Designing a minibinder against a Micromonospora C39 family peptidase

The binder covers a surface made mostly of loops on its target, a C39 family peptidase from Micromonospora. These loops present aromatic rings, prolines and an isoleucine, with two helical aspartates nearby. Every structure and outcome here is computed, and none has been measured.

Target sequence: MAAQAGSASTAVPAVAQQADKRSANSVRDYTFQAQPNIYYCGPASTRIALSAKGKIKSQDELADKLGTTFAGTASAFDITRVLNSELGEDVYKTGEIPNDTASEDEVQRLKSDLRKAIDENRIPVVNVIGSATDADGTPRSFPVGHYLTVVGYEDDGNKVKLADPWQPVGDGTYWIAVDELASWAASRGYSA

Starting binder, 64 residues: MTEKEKKEAKAALLKRKLAKTKNQLEAMEVLAEAGISKKSEIPEELHEFYEKKSKEFLEAYKKI

The two are predicted to dock like this:
């Protein structure tokens, strides 16, 4: 004989629902310029992002505003500060992935933030460190850290297109799974 | 020496030292010895020279 205990039903709040159902999108109108040296990934990524809004600044000017030294650009907070200052509006926000691994919630937040930014014609900048494998199986490694940009997504945001100022391939773009990108950004963060 | 002549001599010495460097790390050491931590602190007359040199170091590094 089975005893049936009443179960409390739990409603999922409507605020937790994903707002956008678009499967794929991209920012098509941007200007790619590769970094001119090993420490300008921040300025180069910021330049790519600003170009999507029709603002063209030199990497040297952006380096000065970012506080870039021969040790690179300090944090995604600096990226956010300069992007919003150049745009004259507070549209970029800094997201952090503070531990050595990305939690499931952080992966989903990154995915949501990237989709929203792309849908609003904003190019996110992501700070990565260590090694990752792109969607084609190609290893990518920046042991001391790197900045790169997200210019598109497919598969409901599960796969994203990077425009990487390191320019490891011809047009600087390659695809990566969003959970792999979140892991690559662990201990760092992003501006979106 | 005038202040102008001192400045020119320092820039010439810096250029000669940078010309001998083989990679970005060596260039950063030369720059650090001169008290320079970012590009805007490099004498402007050397910017084109340094840009070419640092680009060459980047391309060489990418081939490793």
């Amino acid at each position: 004989m089975a005893a049936q205990a009443g179960s409390a039903s739990t409603a999922v709040p409507a605020v937790a629902q994903q707002a956008d159902k678009r499967s794929a999108n991209s920012v098509r109108d941007y200007t790619f310029q590769a970094q001119p040296n090993i420490y300008y990934c921040g300025p180069a990524s910021t330049r790519i992002a600003l170009s999507a809004k029709g603002k063209i600044k030199s990497q040297d000017e952006l380096a000065d505003k970012l506080g870039t030294t021969f040790a690179g650009t300090a944090s995604a907070f600096d990226i956010t500060r300069v992007l919003n200052s150049e745009l004259g509006e507070d549209v970029y926000k800094t997201g952090e992935i503070p531990n050595d691994t990305a939690s499931e919630d952080e992966v989903q937040r990154l995915k949501s933030d990237l989709r929203k930014a792309i849908d609003e014609n904003r190019i996110p900048v992501v700070n990565v460190i260590g090694s990752a494998t792109d969607a084609d199986g190609t290893p990518r490694s920046f042991p001391v850290g790197h900045y790169l940009t997200v210019v598109g997504y497919e598969d409901d945001g599960n796969k994203v297109k990077l425009a990487d100022p390191w320019q490891p391939v011809g047009d600087g773009t390659y695809w990566i799974a969003v959970d792999e990108l979140a892991s690559w950004a662990a201990s760092r963060g992003y501006s979106a | 020496m005038t202040e102008k002549e001192k400045k020119e001599a320092k820039a010439a010495l810096l250029k000669r030292k940078l010309a001998k460097t083989k990679n970005q790390l060596e260039a950063m050491e030369v720059l650090a010895e001169a008290g320079i931590s970012k590009k805007s602190e490099i004498p402007e007359e050397l910017h084109e020279f340094y840009e070419k040199k640092s680009k060459e170091f980047l391309e060489a590094y990418k081939k490793i």

At the start, binder M28, L31, I36, I42 and Y50 gather around target F70, while binder S37 forms a backbone-to-backbone hydrogen bond with it. On the binder's third helix, L58, Y61 and K62 meet target W166. Each mutant is made from, and compared with, the best design so far, and every mutation is in the binder.

1. With K to Y at position 39, does the binder still hold onto the target as well as before? Result: No, it is predicted to hold on far less well. Binder K39, in a loop, forms a salt bridge with target D60. Tyrosine has no positive charge to offer, which may be why the mutant cannot be placed reliably on the target.

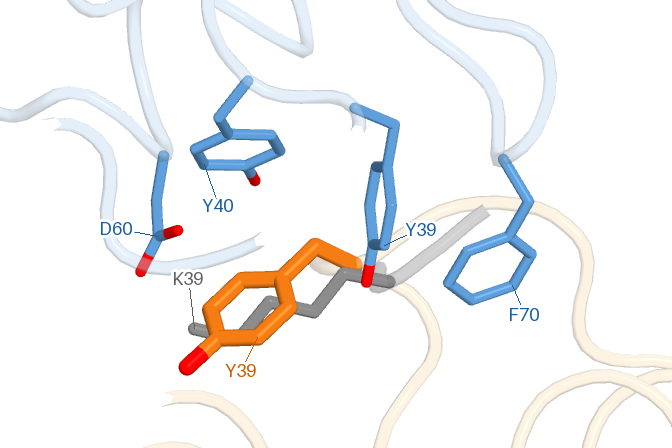
K to Y at binder position 39, with the old side chain gray, the new one orange, and target Y39, Y40, D60 and F70 blue. These views use one predicted model apiece and draw its polar contacts as dashes; only those that persist from model to model count as bonds in the text.

2. Does binding rise after K to R at position 62? Result: No, predicted binding falls. Binder K62 lies against target W166 and hydrogen-bonds to the backbone of target W166 and Q167. Arginine keeps the charge, but no dependable bound arrangement emerges, so the contacts leave the decline unexplained.

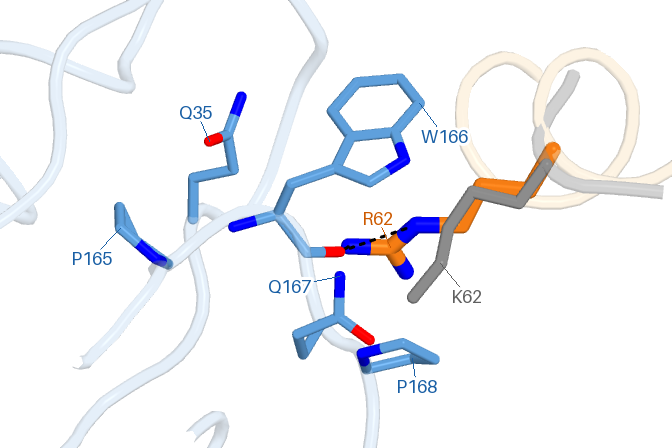
K to R at binder position 62, with target W166, Q167 and P168.

3. Would K to R at position 38, S to A at position 54 and K to R at position 62 leave the binder binding any differently? Result: Yes, far more strongly in the prediction, and this becomes the best design so far. In the binder's loop, K38 only grazes target T68, T69 and F70, whereas R38 rests against target G67, and nearby binder S40 gains a hydrogen bond to target D64. Alanine suits helices, though binder position 54 still only brushes target P36 and N37. Binder R62 keeps both interactions with target W166, trading the bond to Q167 for packing against P168. This mutant alone cannot tell us which mutation helps.

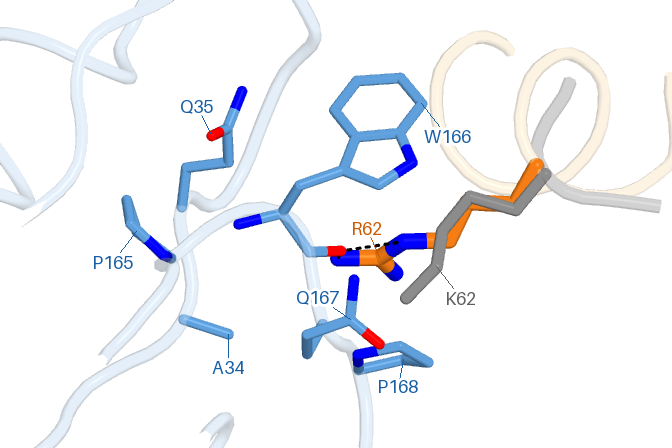
K to R at binder position 62, with target Q35, W166, Q167 and P168.

4. Can you say whether the binder attaches better after I to A at position 36, R to E at position 38 and R to K at position 62? Result: No, it is predicted to attach far less well. Beforehand, binder I36 meets target F70, binder R38 meets target G67, and binder R62 meets target W166 and P168. The mutant has no trustworthy placement. A smaller hydrophobic side chain or a negative charge near the target's aspartates could hurt, but the three effects are inseparable.

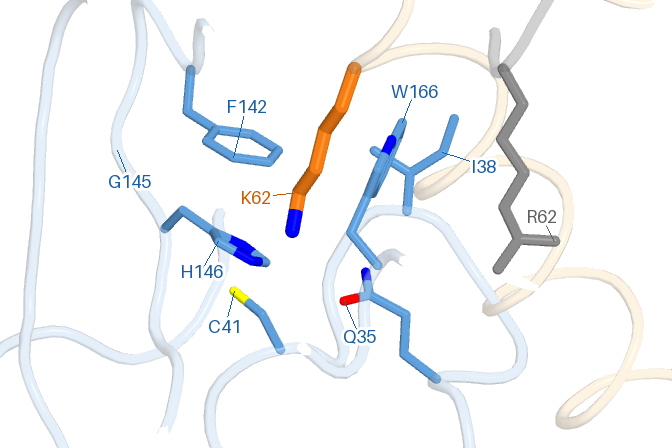
R to K at binder position 62, with the mutant laid onto the earlier design's pose beside target Q35, I38, H146 and W166.

5. After I to L at position 42, K to I at position 55 and F to L at position 57, does the binder bind more or less avidly? Result: Far less avidly, the prediction suggests. Binder I42 presses against target F70, but L42 finds no lasting contact. Position 55 skims target P36 either way, while position 57 loses its faint touch on target I38. Binder Q24 also loses its packing against target Y39. Poorer hydrophobic fit is plausible, though no single mutation can be blamed.

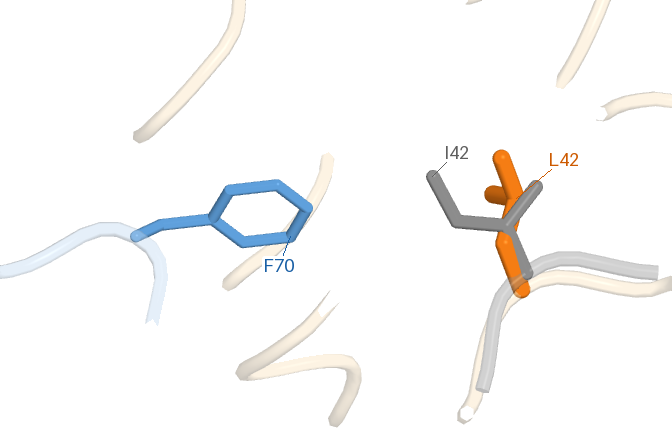
I to L at binder position 42, with target F70.

6. What outcome should we expect from L to F at position 58? Result: Predicted binding is impaired relative to the best design so far. Binder L58 fits against target P36, N37, I38 and W166. F58 keeps these and adds target Q35, while binder R38 reaches target T69 and binder E51 no longer sits near the like charge of target D60. However, binder I36 loses its contact with target F70. Perhaps the larger ring disturbs the fit elsewhere by more than it adds locally.

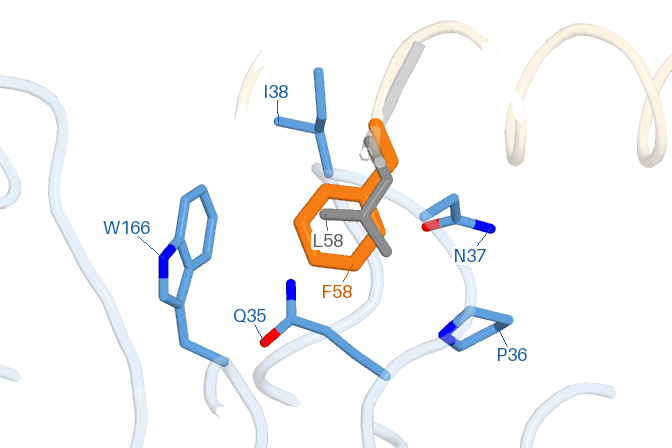
L to F at binder position 58, with target Q35, P36, N37, I38 and W166.

7. With R to K at position 38, does the binder still hold on as well? Result: No, its predicted hold is far weaker. Binder R38 rests on target G67, while lysine returns to glancing contact with target T68, T69 and F70. This reversal isolates one mutation from mutant 3. Both residues are positive, so the advantage probably lies in arginine's reach or its broad, flat tip.

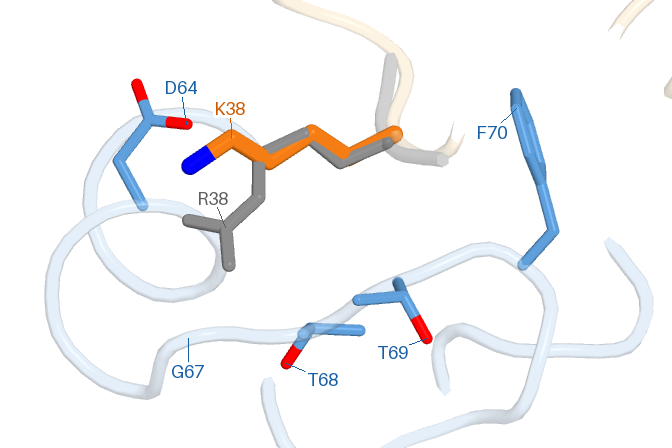
R to K at binder position 38, with target D64, G67, T68, T69 and F70.

8. Does binding rise after I to L at position 36? Result: Yes, predicted binding rises, and L36 is carried forward. In the binder's loop, I36 sits against target F70, yet L36 hardly reaches it, so the contacts do not explain the gain. Leucine branches farther from the backbone, which might let the loop settle more comfortably.

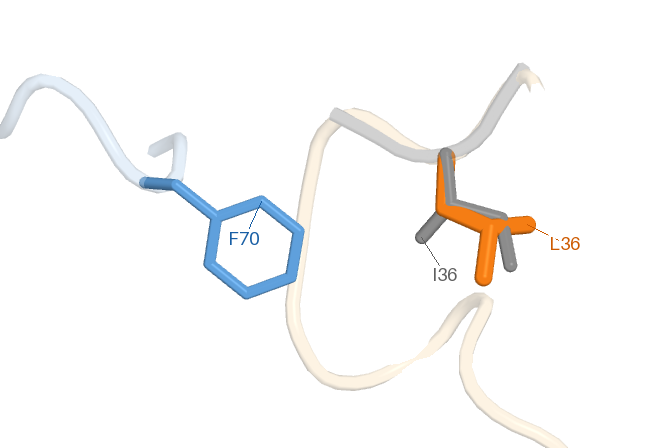
I to L at binder position 36, with target F70.

9. Would K to Y at position 39 make the best design so far bind any differently? Result: Yes, it is predicted to bind far more weakly. The binder's new tyrosine lies against target D60, as the lysine does, but the salt bridge is gone. Together with mutant 1, this suggests that touching the aspartate is no substitute for pairing with its charge.

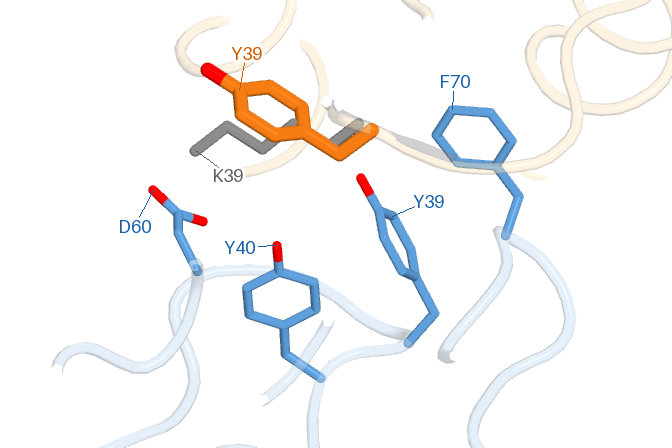
K to Y at binder position 39, with target Y39, Y40, D60 and F70.

10. Can you say whether the binder attaches better after Q to H at position 24? Result: Yes, it is predicted to attach better, and H24 is kept. Q24, on the binder's second helix, contacts target I38 and Y39. H24 retains both, reaches target F70 and hydrogen-bonds to its backbone. A ring with polar nitrogens seems well suited to a site offering both aromatic neighbors and exposed backbone.

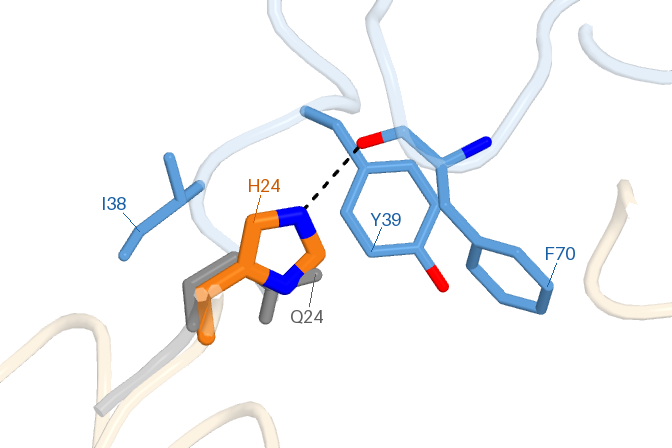
Q to H at binder position 24, with target I38, Y39 and F70.

11. After Y to M at position 50, does the binder bind more or less avidly? Result: Far less avidly, as modelled. Y50, on the binder's third helix, nestles against target Y39 and F70 and hydrogen-bonds to the former. Methionine supplies neither ring nor hydroxyl, which may explain why no convincing complex emerges.

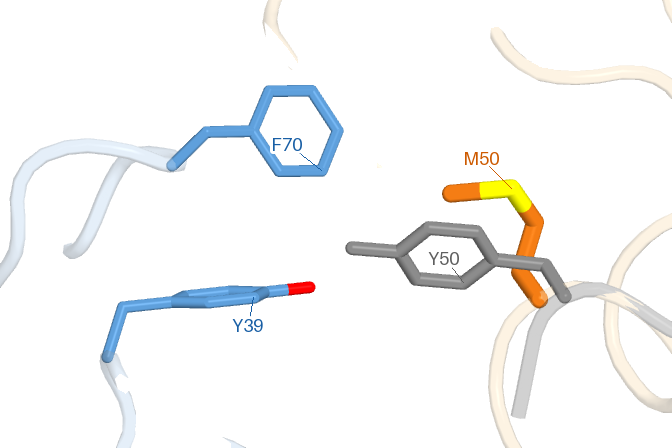
Y to M at binder position 50, with the mutant laid onto the earlier design's pose beside target Y39 and F70.

12. What should we expect from H to M at position 24? Result: Computed binding is weaker than for the best design so far. Binder M24 keeps histidine's contact with target Y39 but gives up target I38 and F70, including the backbone hydrogen bond. Binder M28 and L58 also lose touch with target A71 and Q35, respectively. Hydrophobicity alone apparently cannot replace the polar ring.

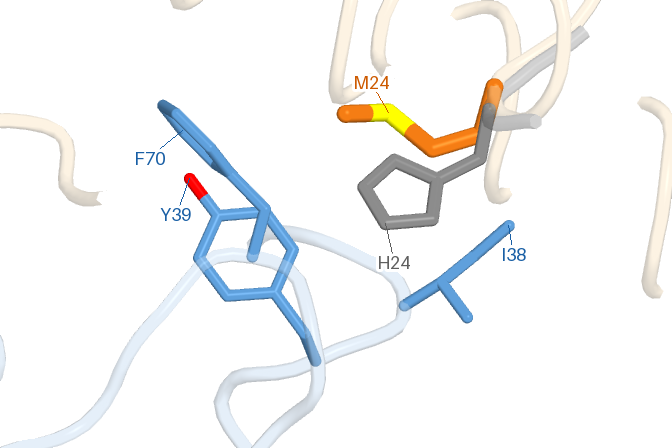
H to M at binder position 24, with target I38, Y39 and F70.

13. With S to P at position 37, R to S at position 38 and L to E at position 58, does the binder hold on as well as before? Result: No, it is expected to hold on far less well. Beforehand, binder S37 bonds to the backbone of target F70, binder R38 now only grazes the target around G67, and binder L58 covers target Q35 through I38 and W166. The mutant's placement is uncertain. Proline lacks a backbone NH, serine lacks arginine's reach, and glutamate brings charge to a largely nonpolar patch, so any of them could contribute.

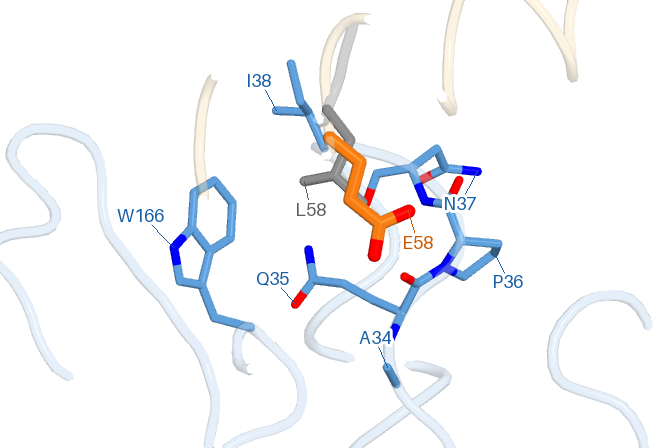
L to E at binder position 58, with the mutant laid onto the earlier design's pose beside target P36, N37, I38 and W166.

14. Does binding rise after R to D at position 38, Y to F at position 61 and R to K at position 62? Result: No, predicted binding falls sharply. Binder R38 lightly touches the target around G67, Y61 meets target I38 and W166, and R62 meets target W166 and P168. After mutation the binder shifts, and none of these positions maintains contact. Binder K39 also loses its packing on target D60, binder S40 its bond to target D64, and binder L58 its contact with target Q35. Repulsion between binder D38 and target D64 is one possible cause, but it is not isolated.

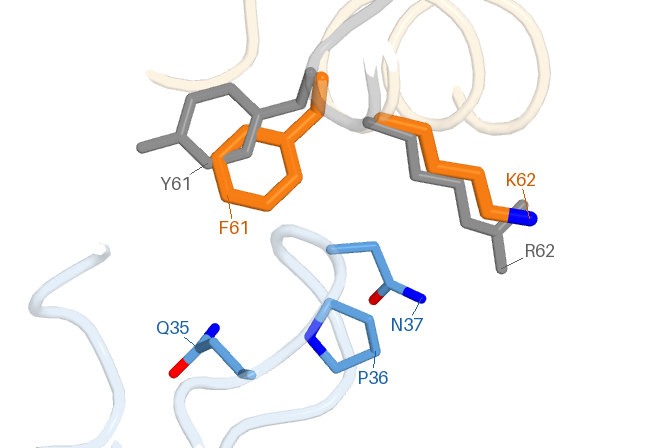
R to K at binder position 62 and Y to F at position 61, with the old binder laid onto the new pose beside target Q35, P36 and N37.

15. Would Y to E at position 50 leave the binder binding any differently? Result: Yes, far more weakly, according to the prediction. Binder E50 still hydrogen-bonds to target Y39 but loses tyrosine's packing against target Y39 and F70. Since methionine also fares poorly here, the aromatic ring probably provides a fit that neither a hydrogen bond nor a flexible hydrophobic chain can match.

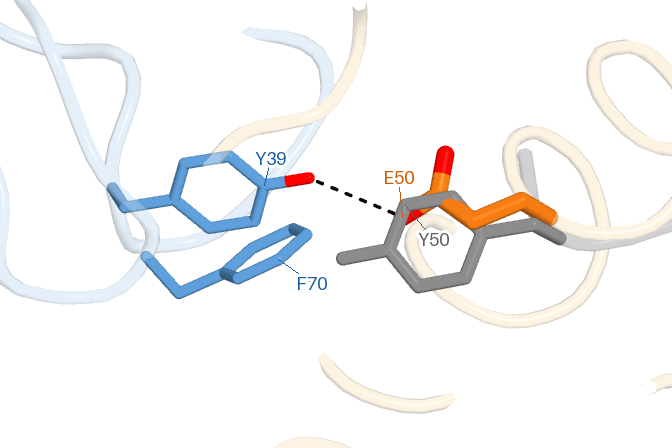
Y to E at binder position 50, with target Y39 and F70.

The best design overall is mutant 10, predicted to bind far better than the start, with a confidently modelled interface. It carries Q to H at position 24, I to L at 36, K to R at 38, S to A at 54 and K to R at 62.

Final sequence: MTEKEKKEAKAALLKRKLAKTKNHLEAMEVLAEAGLSRKSEIPEELHEFYEKKAKEFLEAYRKI

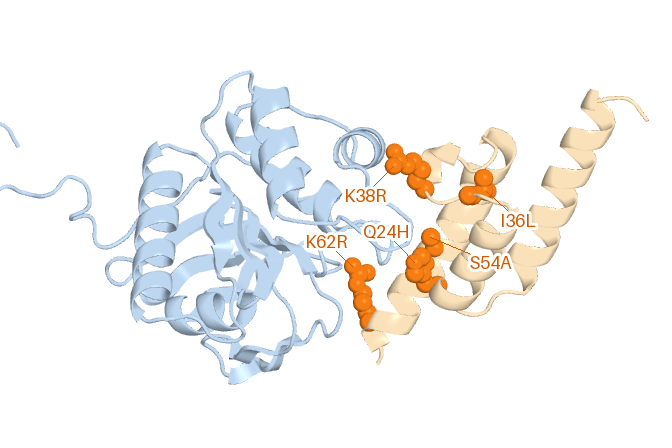
The whole final complex, with the target pale blue, the binder pale orange and the side chains that differ from the start as orange spheres.

So what does this target want? The predictions favor surrounding target F70 with hydrophobic binder residues M28, L31 and I42, a backbone bond from S37, and rings that also hydrogen-bond, H24 and Y50. In the binder's loop, they favor leucine at 36, arginine at 38 and a positive K39 for target D60, with binder S40 bonding to target D64. Binder L58, Y61 and R62 cover target W166, although neither R62 nor A54 is shown to help alone.

The predictions argue against replacing the binder's lysine at 39 with tyrosine, returning to lysine at 38, losing the rings at 24 or 50, or enlarging L58 to phenylalanine. Acidic residues at 38 or 58 and proline at 37 also look unfavorable, though they appear only alongside other mutations.